Scientist: The surface this antibody Fv covers on YdgT, a transcription modulator from Salmonella paratyphi A, is mostly helical. It mixes acidic side chains with hydrophobic patches and a few arginines.

Target: MTVQDYLLKFRKISSLESLEKLFDHLNYTLTDDMDIVNMYRAADHRRAELVSGGRLFDVGQVPQSVWRYVQ

Starting design: VH: EVQLVQSGAEVKKPGASVKVSCKASGYTFKYVETHWVRQAPGQGLEWIGYIRVLSGPQTYRRKFQGRVTMTADTSTSTVYMELSSLRSEDTAVYYCARRQGPGYSFAYWGQGTLVTVSS VL: DVQVTQSPSSLSASVGDRVTITCRSSQSKNDKSRNEAISWYLHKPGKAPQLLIYEATILYSGVPDRFSGSGSGTDFTLTISSLQPEDFATYYCQQLRNRGFTFGQGTKVEIK

Backbone model:
């Protein structure tokens, strides 16, 4: 699955707590390294969206100023 | 502003353990990964592993599995890395790094903690 | 076992020179897509590492624009377009793989 594919899955979630539970589940169950890498990148992207009040960004378009607030 | 402050230098004998602390300030660290990276004299950077405090198991590089333990105290925003059964080759500067940066990168680092293991 | 190999191991250059450092990751025969989760760091003795480039090509905020990253797939390059006195340091690439990180061996850049 691509970064975009995982991002669409994470976009069904509106809270950081639920996002991190799904991330941990996928991190435990995925076995393909590129799926894991793409999942990690998508999760980080979704964290950035959630700390921006749920504002959506295209992949690669998260403003760098947002990253300081990702927890 | 994110800051990571590490505990002071340590001198240990072979076979002992060391516990290095990393205190974060600026943001909640509840879900943030704290990574540990070391540099032995004359060597490059070496990733050790990371902890996420309130979710999922810690992940350690295979070579450290069984000797490293990472823990956290959320009330003080402090992460600890303990390395046991120390050897002389464990002499290094140990850095904590907060994965809070774009693209799964390390933008924020502690100042480093020198651990010396000598007979 | 994933390895990230930098070259050269060291180089000497003059102020104003263009410097190029390469980073090559091993790729399993089963990898179907490119891993662009590459970061570049500058490291000086007695200081913490400093992020320069993330996602292979994106310049981190506050880093001078003489630094640039390029490449895709398994081959990645850090370029310093005009070397400055403060740029002598050891440079590391880092890749996200296997739920963790692998650093290259480092490239020491010395000013002549």
């Amino acid at each position: 699955m691509t970064v975009q594919d995982y991002l669409l899955k994470f976009r069904k979630i509106s809270s950081l707590e639920s996002l991190e539970k799904l991330f941990d589940h996928l991190n435990y169950t995925l076995t393909d390294d590129m799926d894991i890498v793409n999942m990690y990148r998508a999760a980080d992207h979704r964290r950035a969206e959630l700390v921006s009040g749920g504002r959506l960004f295209d992949v690669g378009q998260v403003p760098q100023s947002v990253w300081r607030y990702v927890q | 502003e994110v800051q990571l402050v590490q505990s002071g230098a340590e001198v240990k004998k072979p076979g002992a353990s060391v516990k290095v602390s990393c205190k974060a300030s600026g943001y909640t660290f509840k879900y943030v990964e704290t990574h540990w990276v070391r540099q032995a004299p004359g060597q490059g950077l070496e990733w050790i592993g990371y902890i996420r405090v309130l979710s999922g198991p810690q992940t350690y590089r295979r070579k450290f599995q069984g000797r490293v333990t990472m823990t956290a105290d959320t009330s003080t925003s402090t992460v600890y890395m303990e390395l046991s059964s120390l050897r002389s080759e464990d002499t290094a500067v140990y850095y904590c790094a907060r994965r809070q940066g774009p693209g799964y990168s390390f933008a924020y680092w502690g100042q480093g903690t020198l651990v010396t293991v000598s007979s | 076992d994933v390895q990230v190999t930098q070259s050269p191991s060291s180089l000497s250059a003059s102020v104003g020179d263009r410097v190029t450092i390469t980073c090559r990751s091993s790729q399993s025969k089963n990898d179907k897509s490119r891993n662009e989760a590459i970061s570049w760091y500058l490291h000086k003795p007695g200081k913490a590492p400093q992020l320069l480039i993330y996602e292979a090509t994106i310049l981190y905020s506050g880093v001078p624009d003489r630094f640039s990253g390029s490449g895709s797939g398994t081959d990645f390059t850090l370029t310093i377009s005009s070397l400055q006195p403060e740029d002598f340091a050891t440079y590391y690439c880092q890749q996200l793989r296997n739920r963790g990180f692998t650093f290259g061996q480092g490239t020491k850049v010395e000013i002549k």

How should I read the comparisons?

Colleague: Every structure and outcome is a computed prediction, not a laboratory measurement. H: and L: mark the binder's heavy and light chains, and target residues have no prefix. Numbering is sequential along each chain.

Scientist: What does L:Arg99→Lys do in CDR-L3?

Colleague: It ranks about the same, so the starting design stays. Lysine keeps the hydrogen bonds to the Asn27 and Leu30 backbone, apparently enough to stand in for arginine, though it loses the bond to Asn27's side chain.

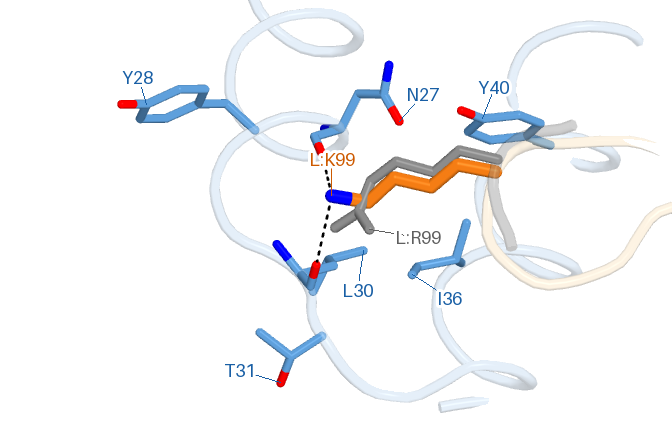
L:Arg99→Lys near Asn27, Leu30 and Ile36, with the old side chain gray, the new one orange and target residues blue. These views use one predicted model apiece and draw its polar contacts as dashes; the description keeps to bonds found in a majority of the models.

Scientist: And that mutation together with H:Tyr31→Leu and H:Leu54→Tyr?

Colleague: A slight predicted gain makes this the best design so far. H:Leu31 gives up contacts with Leu16 and Glu20, while H:Tyr54 in CDR-H2 reaches Glu17, where leucine had no lasting contact. The lysine alone is neutral, which suggests the heavy-chain pair contributes.

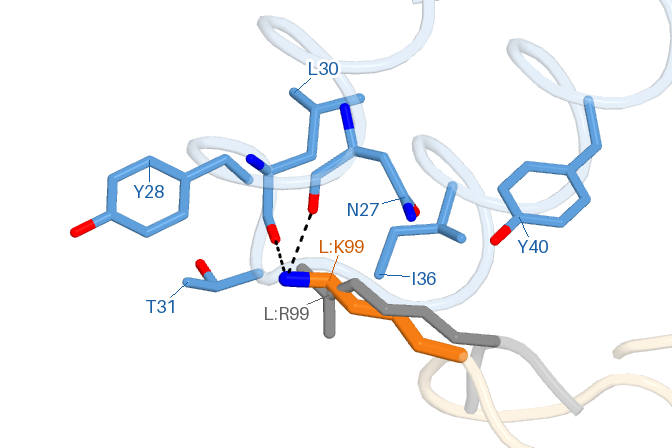
L:Arg99→Lys beside Asn27, Leu30, Ile36 and Tyr40.

Scientist: What about H:Ser55→Thr with L:Asn35→Ala?

Colleague: The ranking is essentially unchanged, and neither is kept. Threonine preserves the Asp24 hydrogen bond and adds packing against Glu20 and Asp24, while alanine abandons Asp33 and Met34. The effects may cancel.

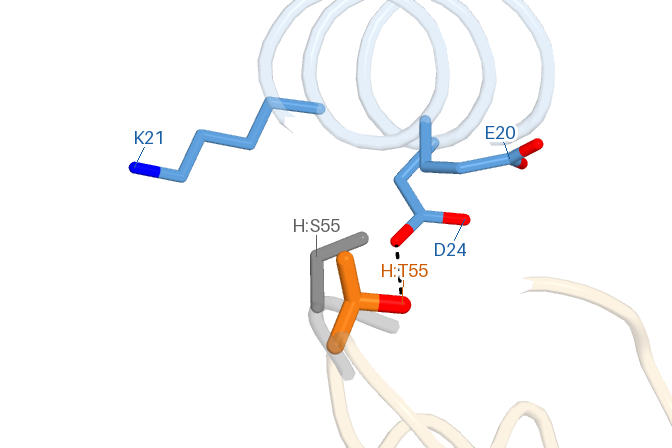
H:Ser55→Thr with Glu20, Lys21 and Asp24.

Scientist: H:Leu31→Lys, L:Ser33→Trp and L:Glu55→Tyr?

Colleague: That variant ranks worse and is dropped. The lysine only grazes the target, and tryptophan adds contact with Asp32. Tyrosine bonds to Asp44 but sacrifices the salt bridge to Arg41, a plausible cost.

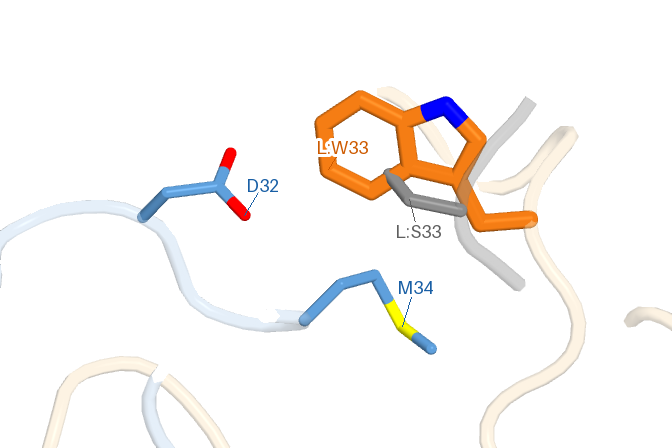
L:Ser33→Trp with Asp32 and Met34.

Scientist: Suppose H:Ser55→Thr comes with H:Pro102→Leu and H:Tyr104→Met.

Colleague: This is predicted to strengthen binding, and all three carry forward. Threonine again rests against Glu20 and Asp24. In CDR-H3, leucine loses proline's Trp67 contact, but methionine settles onto Val37 and Tyr40, where tyrosine sat loosely. Its flexible chain may suit that hydrophobic patch, though its share isn't isolated.

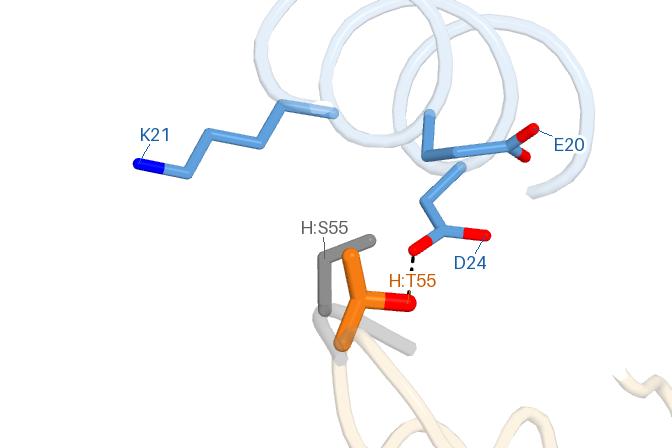
H:Ser55→Thr beside Glu20, Lys21 and Asp24.

Scientist: How do H:Gly101→Leu, L:Asp31→Asn and L:Arg34→Lys fare?

Colleague: They rank level and aren't adopted. Leucine reaches Trp67 and Gln71, asparagine removes a negative charge near Asp32 and Asp33, and lysine remains peripheral. Packing lost elsewhere, at Ile36 and Val37, may offset any benefit.

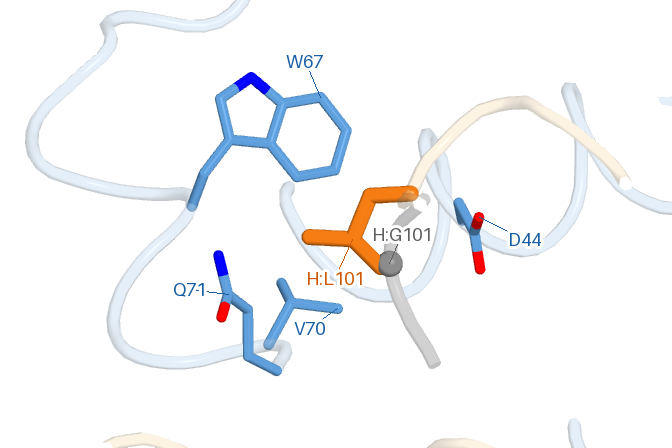
H:Gly101→Leu with Asp44, Trp67, Val70 and Gln71.

Scientist: And H:Arg99→Trp, H:Tyr108→Asn and L:Lys99→Ala?

Colleague: A large predicted loss, so they are discarded. The model cannot place this binder reliably, leaving no new contacts to interpret. Arginine's salt bridge to Asp44 and lysine's bonds to the Tyr28 and Leu30 backbone are removed together, while the tyrosine only brushed Gln71. No single mutation can be blamed.

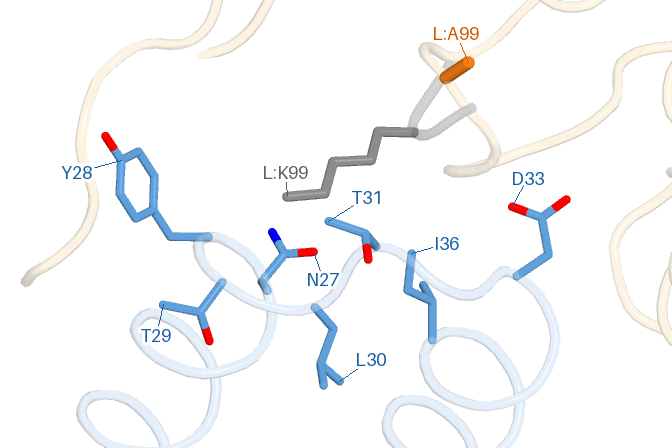
L:Lys99→Ala with Tyr28, Leu30, Asp33 and Ile36.

Scientist: What of H:Pro57→His, L:Asn35→Val and L:Lys99→Trp?

Colleague: The variant ranks far worse and is set aside. Histidine adds a hydrogen bond to Asp24, and valine stays against Met34. Tryptophan lies against Tyr28 and Leu30 without lysine's hydrogen bonds, and its bulk may fit this helix end poorly.

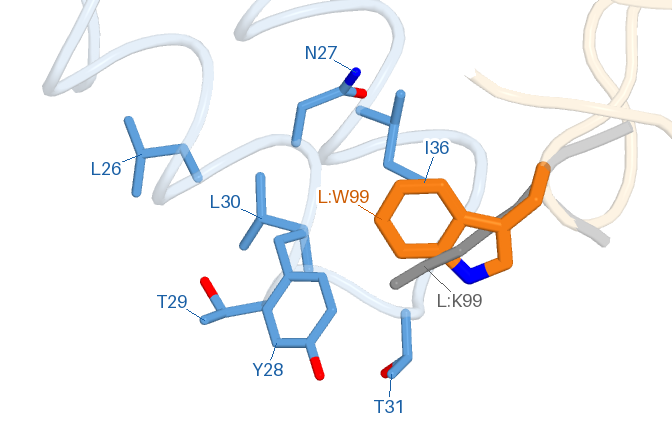
L:Lys99→Trp with Asn27, Tyr28, Leu30 and Ile36.

Scientist: H:Glu33→Trp, L:Ser33→Leu and L:Lys99→Ser?

Colleague: By the model, this is less likely to bind, so nothing is kept. Tryptophan gains packing on Phe23 and Tyr40, but leucine only skims Met34, and the binder shifts. Serine seems too short to reach lysine's backbone partners.

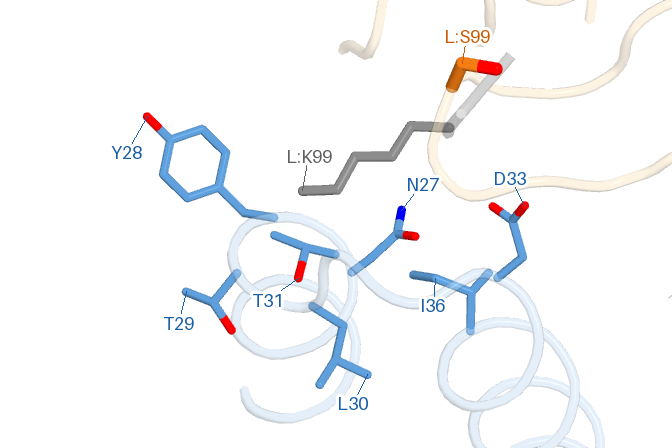
L:Lys99→Ser with Tyr28, Leu30, Asp33 and Ile36.

Scientist: What happens with H:Tyr54→Asn, L:Asp31→Arg and L:Ala37→Trp?

Colleague: They are predicted to weaken binding and are dropped. Asparagine loses tyrosine's contacts with Glu17 and Glu20, and arginine finds no stable partner. Tryptophan extends from Val37 to Arg41, possibly crowding out L:Glu55, whose salt bridge disappears.

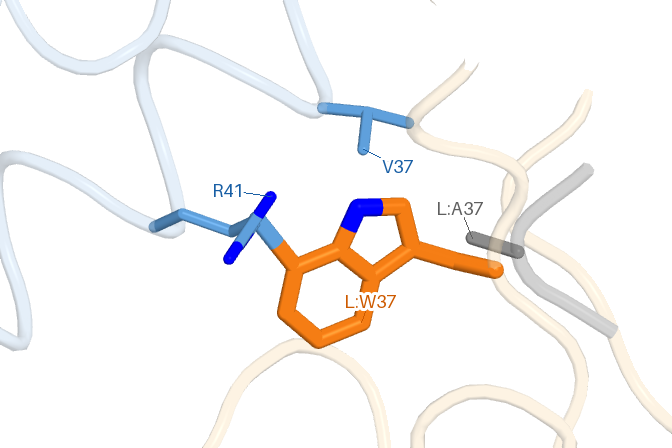
L:Ala37→Trp with Val37 and Arg41.

Scientist: And H:Arg52→Asn with L:Lys99→Phe?

Colleague: That pair ranks far worse and isn't retained. Asparagine replaces the salt bridges to Glu20 and Asp24 with hydrogen bonds, phenylalanine holds none of lysine's contacts, and the binder moves. Losing two positive charges against this acidic surface is a likely cause.

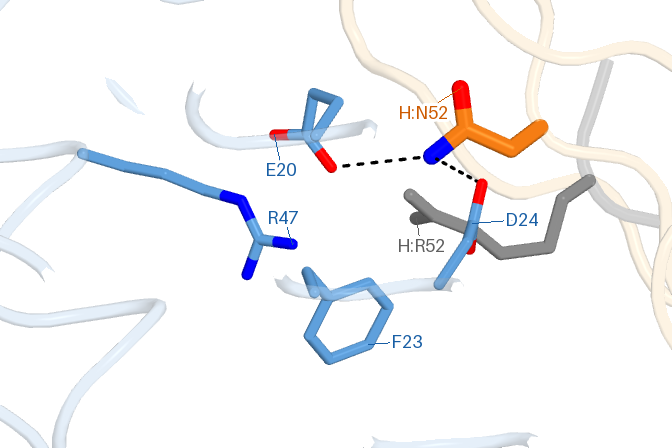
H:Arg52→Asn with Glu20, Phe23, Asp24 and Arg47.

Scientist: How about L:Asn30→Pro, L:Glu36→Pro and L:Gly100→Thr?

Colleague: This ranks better and becomes the best design so far. L:Pro36 nestles against Met34, which glutamate hardly reached, while the other two make no lasting contact. L:Arg34 gains salt bridges to Asp32 and Asp35. The prolines may shape CDR-L1 favorably, and shedding a negative charge may also help.

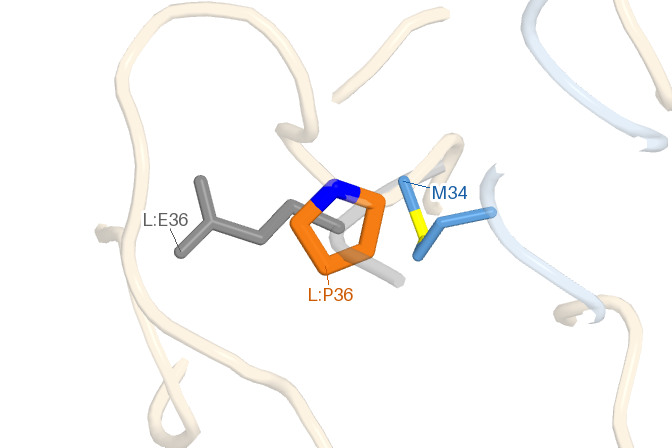
L:Glu36→Pro beside Met34.

Scientist: H:Pro57→Val with H:Gly101→Leu?

Colleague: A slight predicted gain, and both are kept. Valine sits against Asp24 as proline did. Leucine trades glycine's backbone bond to Gln71 for packing against Asp44, Trp67 and Val70. That extra burial may help, although the same leucine brings no net gain in its earlier combination.

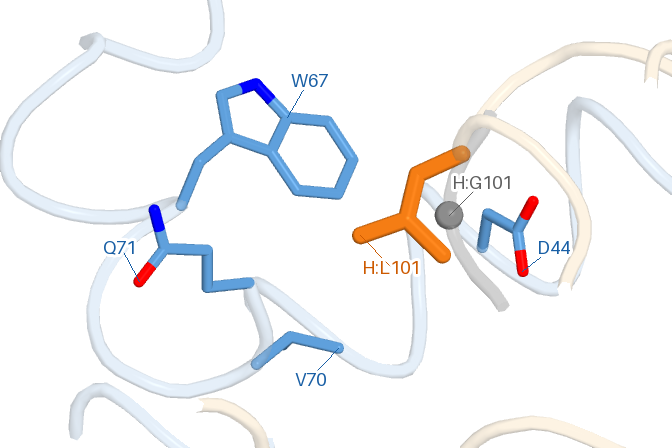
H:Gly101→Leu among Asp44, Trp67, Val70 and Gln71.

Scientist: What do H:Gly26→Thr, H:Arg99→Leu and H:Met104→Trp do?

Colleague: The ranking hardly moves, and none carries forward. Threonine stays off the target, and tryptophan covers Val37 and Arg41, leaving Tyr40. Leucine keeps arginine's Tyr40 contact and loses the Asp44 salt bridge, but also removes a positive charge near Arg47, which may compensate.

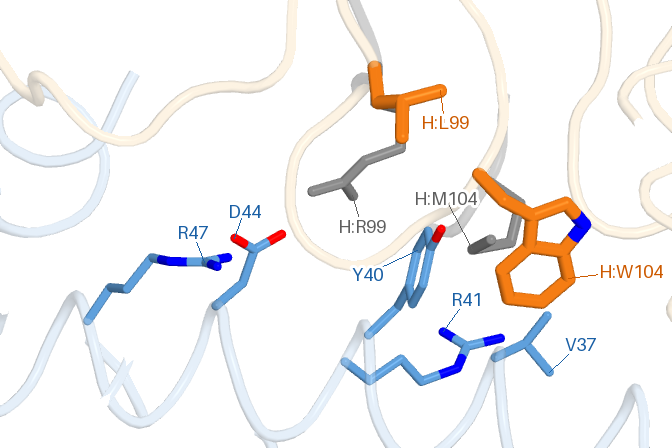
H:Arg99→Leu and H:Met104→Trp with Val37, Tyr40, Arg41, Asp44 and Arg47.

Scientist: And H:Leu101→Pro alone?

Colleague: Predicted binding is about the same, so leucine stays. Proline keeps Trp67 and exchanges Asp44 and Val70 for Gln71, suggesting that this site accepts different shapes.

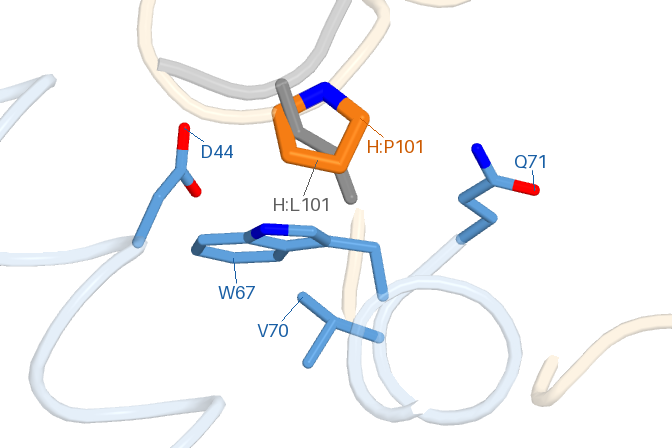
H:Leu101→Pro with Asp44, Trp67, Val70 and Gln71.

Scientist: What about H:Arg98→Asn, at the base of CDR-H3?

Colleague: It ranks worse, so arginine stays. Arginine only brushes Gln71 and asparagine has no stable contact, so direct interactions explain little. Other heavy-chain contacts with Val70 and Gln71 vanish, hinting that arginine supports the neighboring loops.

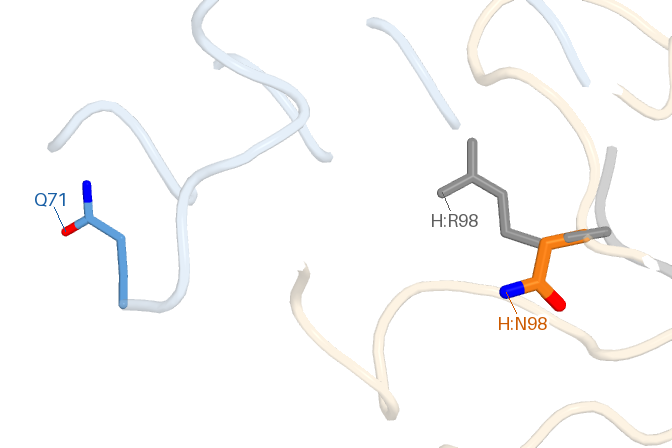
H:Arg98→Asn near Gln71.

Scientist: And H:Val32→His, in CDR-H1?

Colleague: The model makes it slightly more likely to bind, and it is kept. Valine scarcely meets Val70, whereas histidine hydrogen-bonds to its backbone. H:Thr28 and H:Arg98 also gain bonds to Gln71, so a polar side chain seems to suit the target's C-terminus.

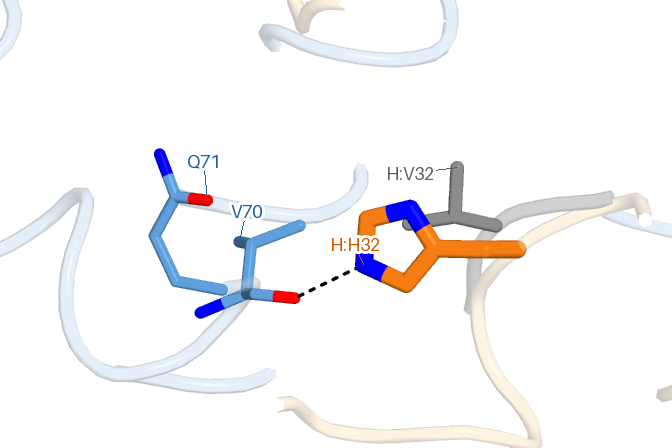
H:Val32→His with Val70 and Gln71.

Scientist: H:Tyr27→His, H:Thr28→Lys and L:Lys99→Tyr?

Colleague: They rank about level and aren't adopted. Histidine remains marginal, and H:Lys28 lies along Tyr69, Val70 and Gln71. Tyrosine touches Asn27 but loses L:Lys99's bonds to the target backbone, so those bonds appear dispensable in this combination.

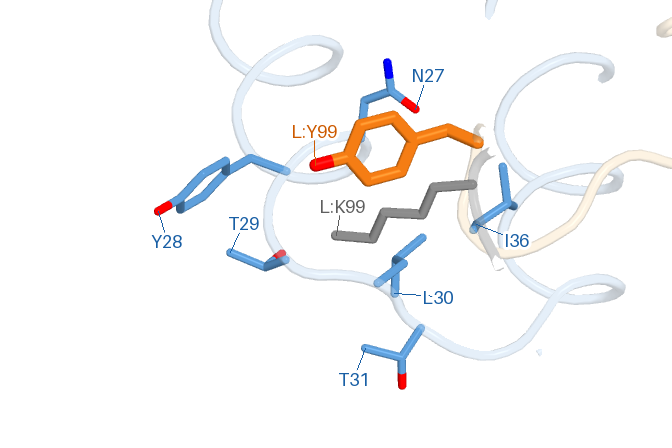
L:Lys99→Tyr with Asn27, Tyr28, Leu30 and Ile36.

Scientist: How does H:Thr28→His with H:Leu101→Ser compare?

Colleague: There is no clear predicted change, so the best design so far stands. Histidine bonds to the backbone of Tyr69 instead of Gln71, and serine retains only Trp67. New contacts from H:Leu102 to Asp44 and His45 may make up the difference.

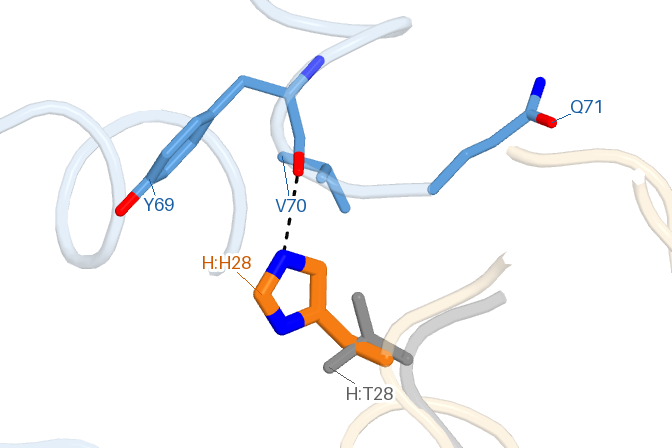
H:Thr28→His with Tyr69, Val70 and Gln71.

Scientist: Which design is best overall?

Colleague: The one completed by H:Val32→His, which ranks far better than the start and has a confidently predicted interface. Its heavy chain also carries H:Tyr31→Leu, H:Leu54→Tyr, H:Ser55→Thr, H:Pro57→Val, H:Gly101→Leu, H:Pro102→Leu and H:Tyr104→Met. Its light chain carries L:Asn30→Pro, L:Glu36→Pro, L:Arg99→Lys and L:Gly100→Thr.

Final design: VH: EVQLVQSGAEVKKPGASVKVSCKASGYTFKLHETHWVRQAPGQGLEWIGYIRVYTGVQTYRRKFQGRVTMTADTSTSTVYMELSSLRSEDTAVYYCARRQLLGMSFAYWGQGTLVTVSS VL: DVQVTQSPSSLSASVGDRVTITCRSSQSKPDKSRNPAISWYLHKPGKAPQLLIYEATILYSGVPDRFSGSGSGTDFTLTISSLQPEDFATYYCQQLRNKTFTFGQGTKVEIK

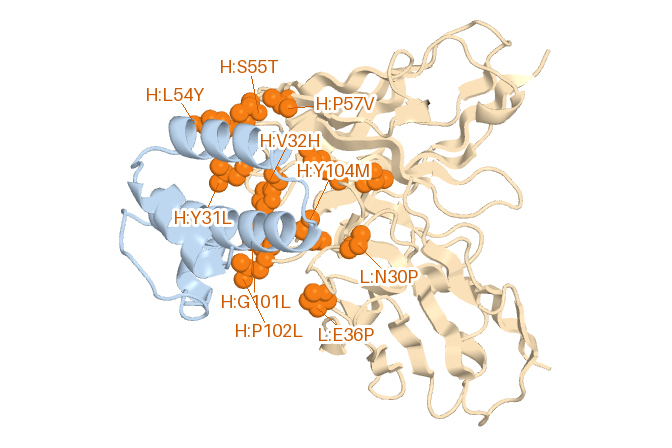
The whole final complex, with the target pale blue, the binder pale orange and side chains that differ from the start as orange spheres.

Scientist: So what does this target want from a binder?

Colleague: The predictions favor matched charges, with H:Arg52 facing Glu20 and Asp24, and L:Glu55 facing Arg41. They also favor a long hydrogen-bond donor, L:Lys99 or arginine, at the backbone from Asn27 to Leu30. Packing surrounds these sites: H:Tyr54 over Leu16, Glu17 and Glu20, H:Met104 on Val37 and Tyr40, L:Pro36 on Met34, and H:Leu101 and H:Leu102 on Trp67. Single mutations support H:His32 and H:Arg98 near the C-terminus, while H:Leu101 and H:Arg99 tolerate some substitutions.

The predictions argue against replacing H:Arg98 with asparagine or giving up the salt bridges of H:Arg52 and L:Glu55. Variants replacing L:Lys99 with alanine, serine, phenylalanine or tryptophan also rank lower, though the one with tyrosine holds level. Apart from the H:Arg98 case, these warnings come from combined mutations, so each position's share remains an inference.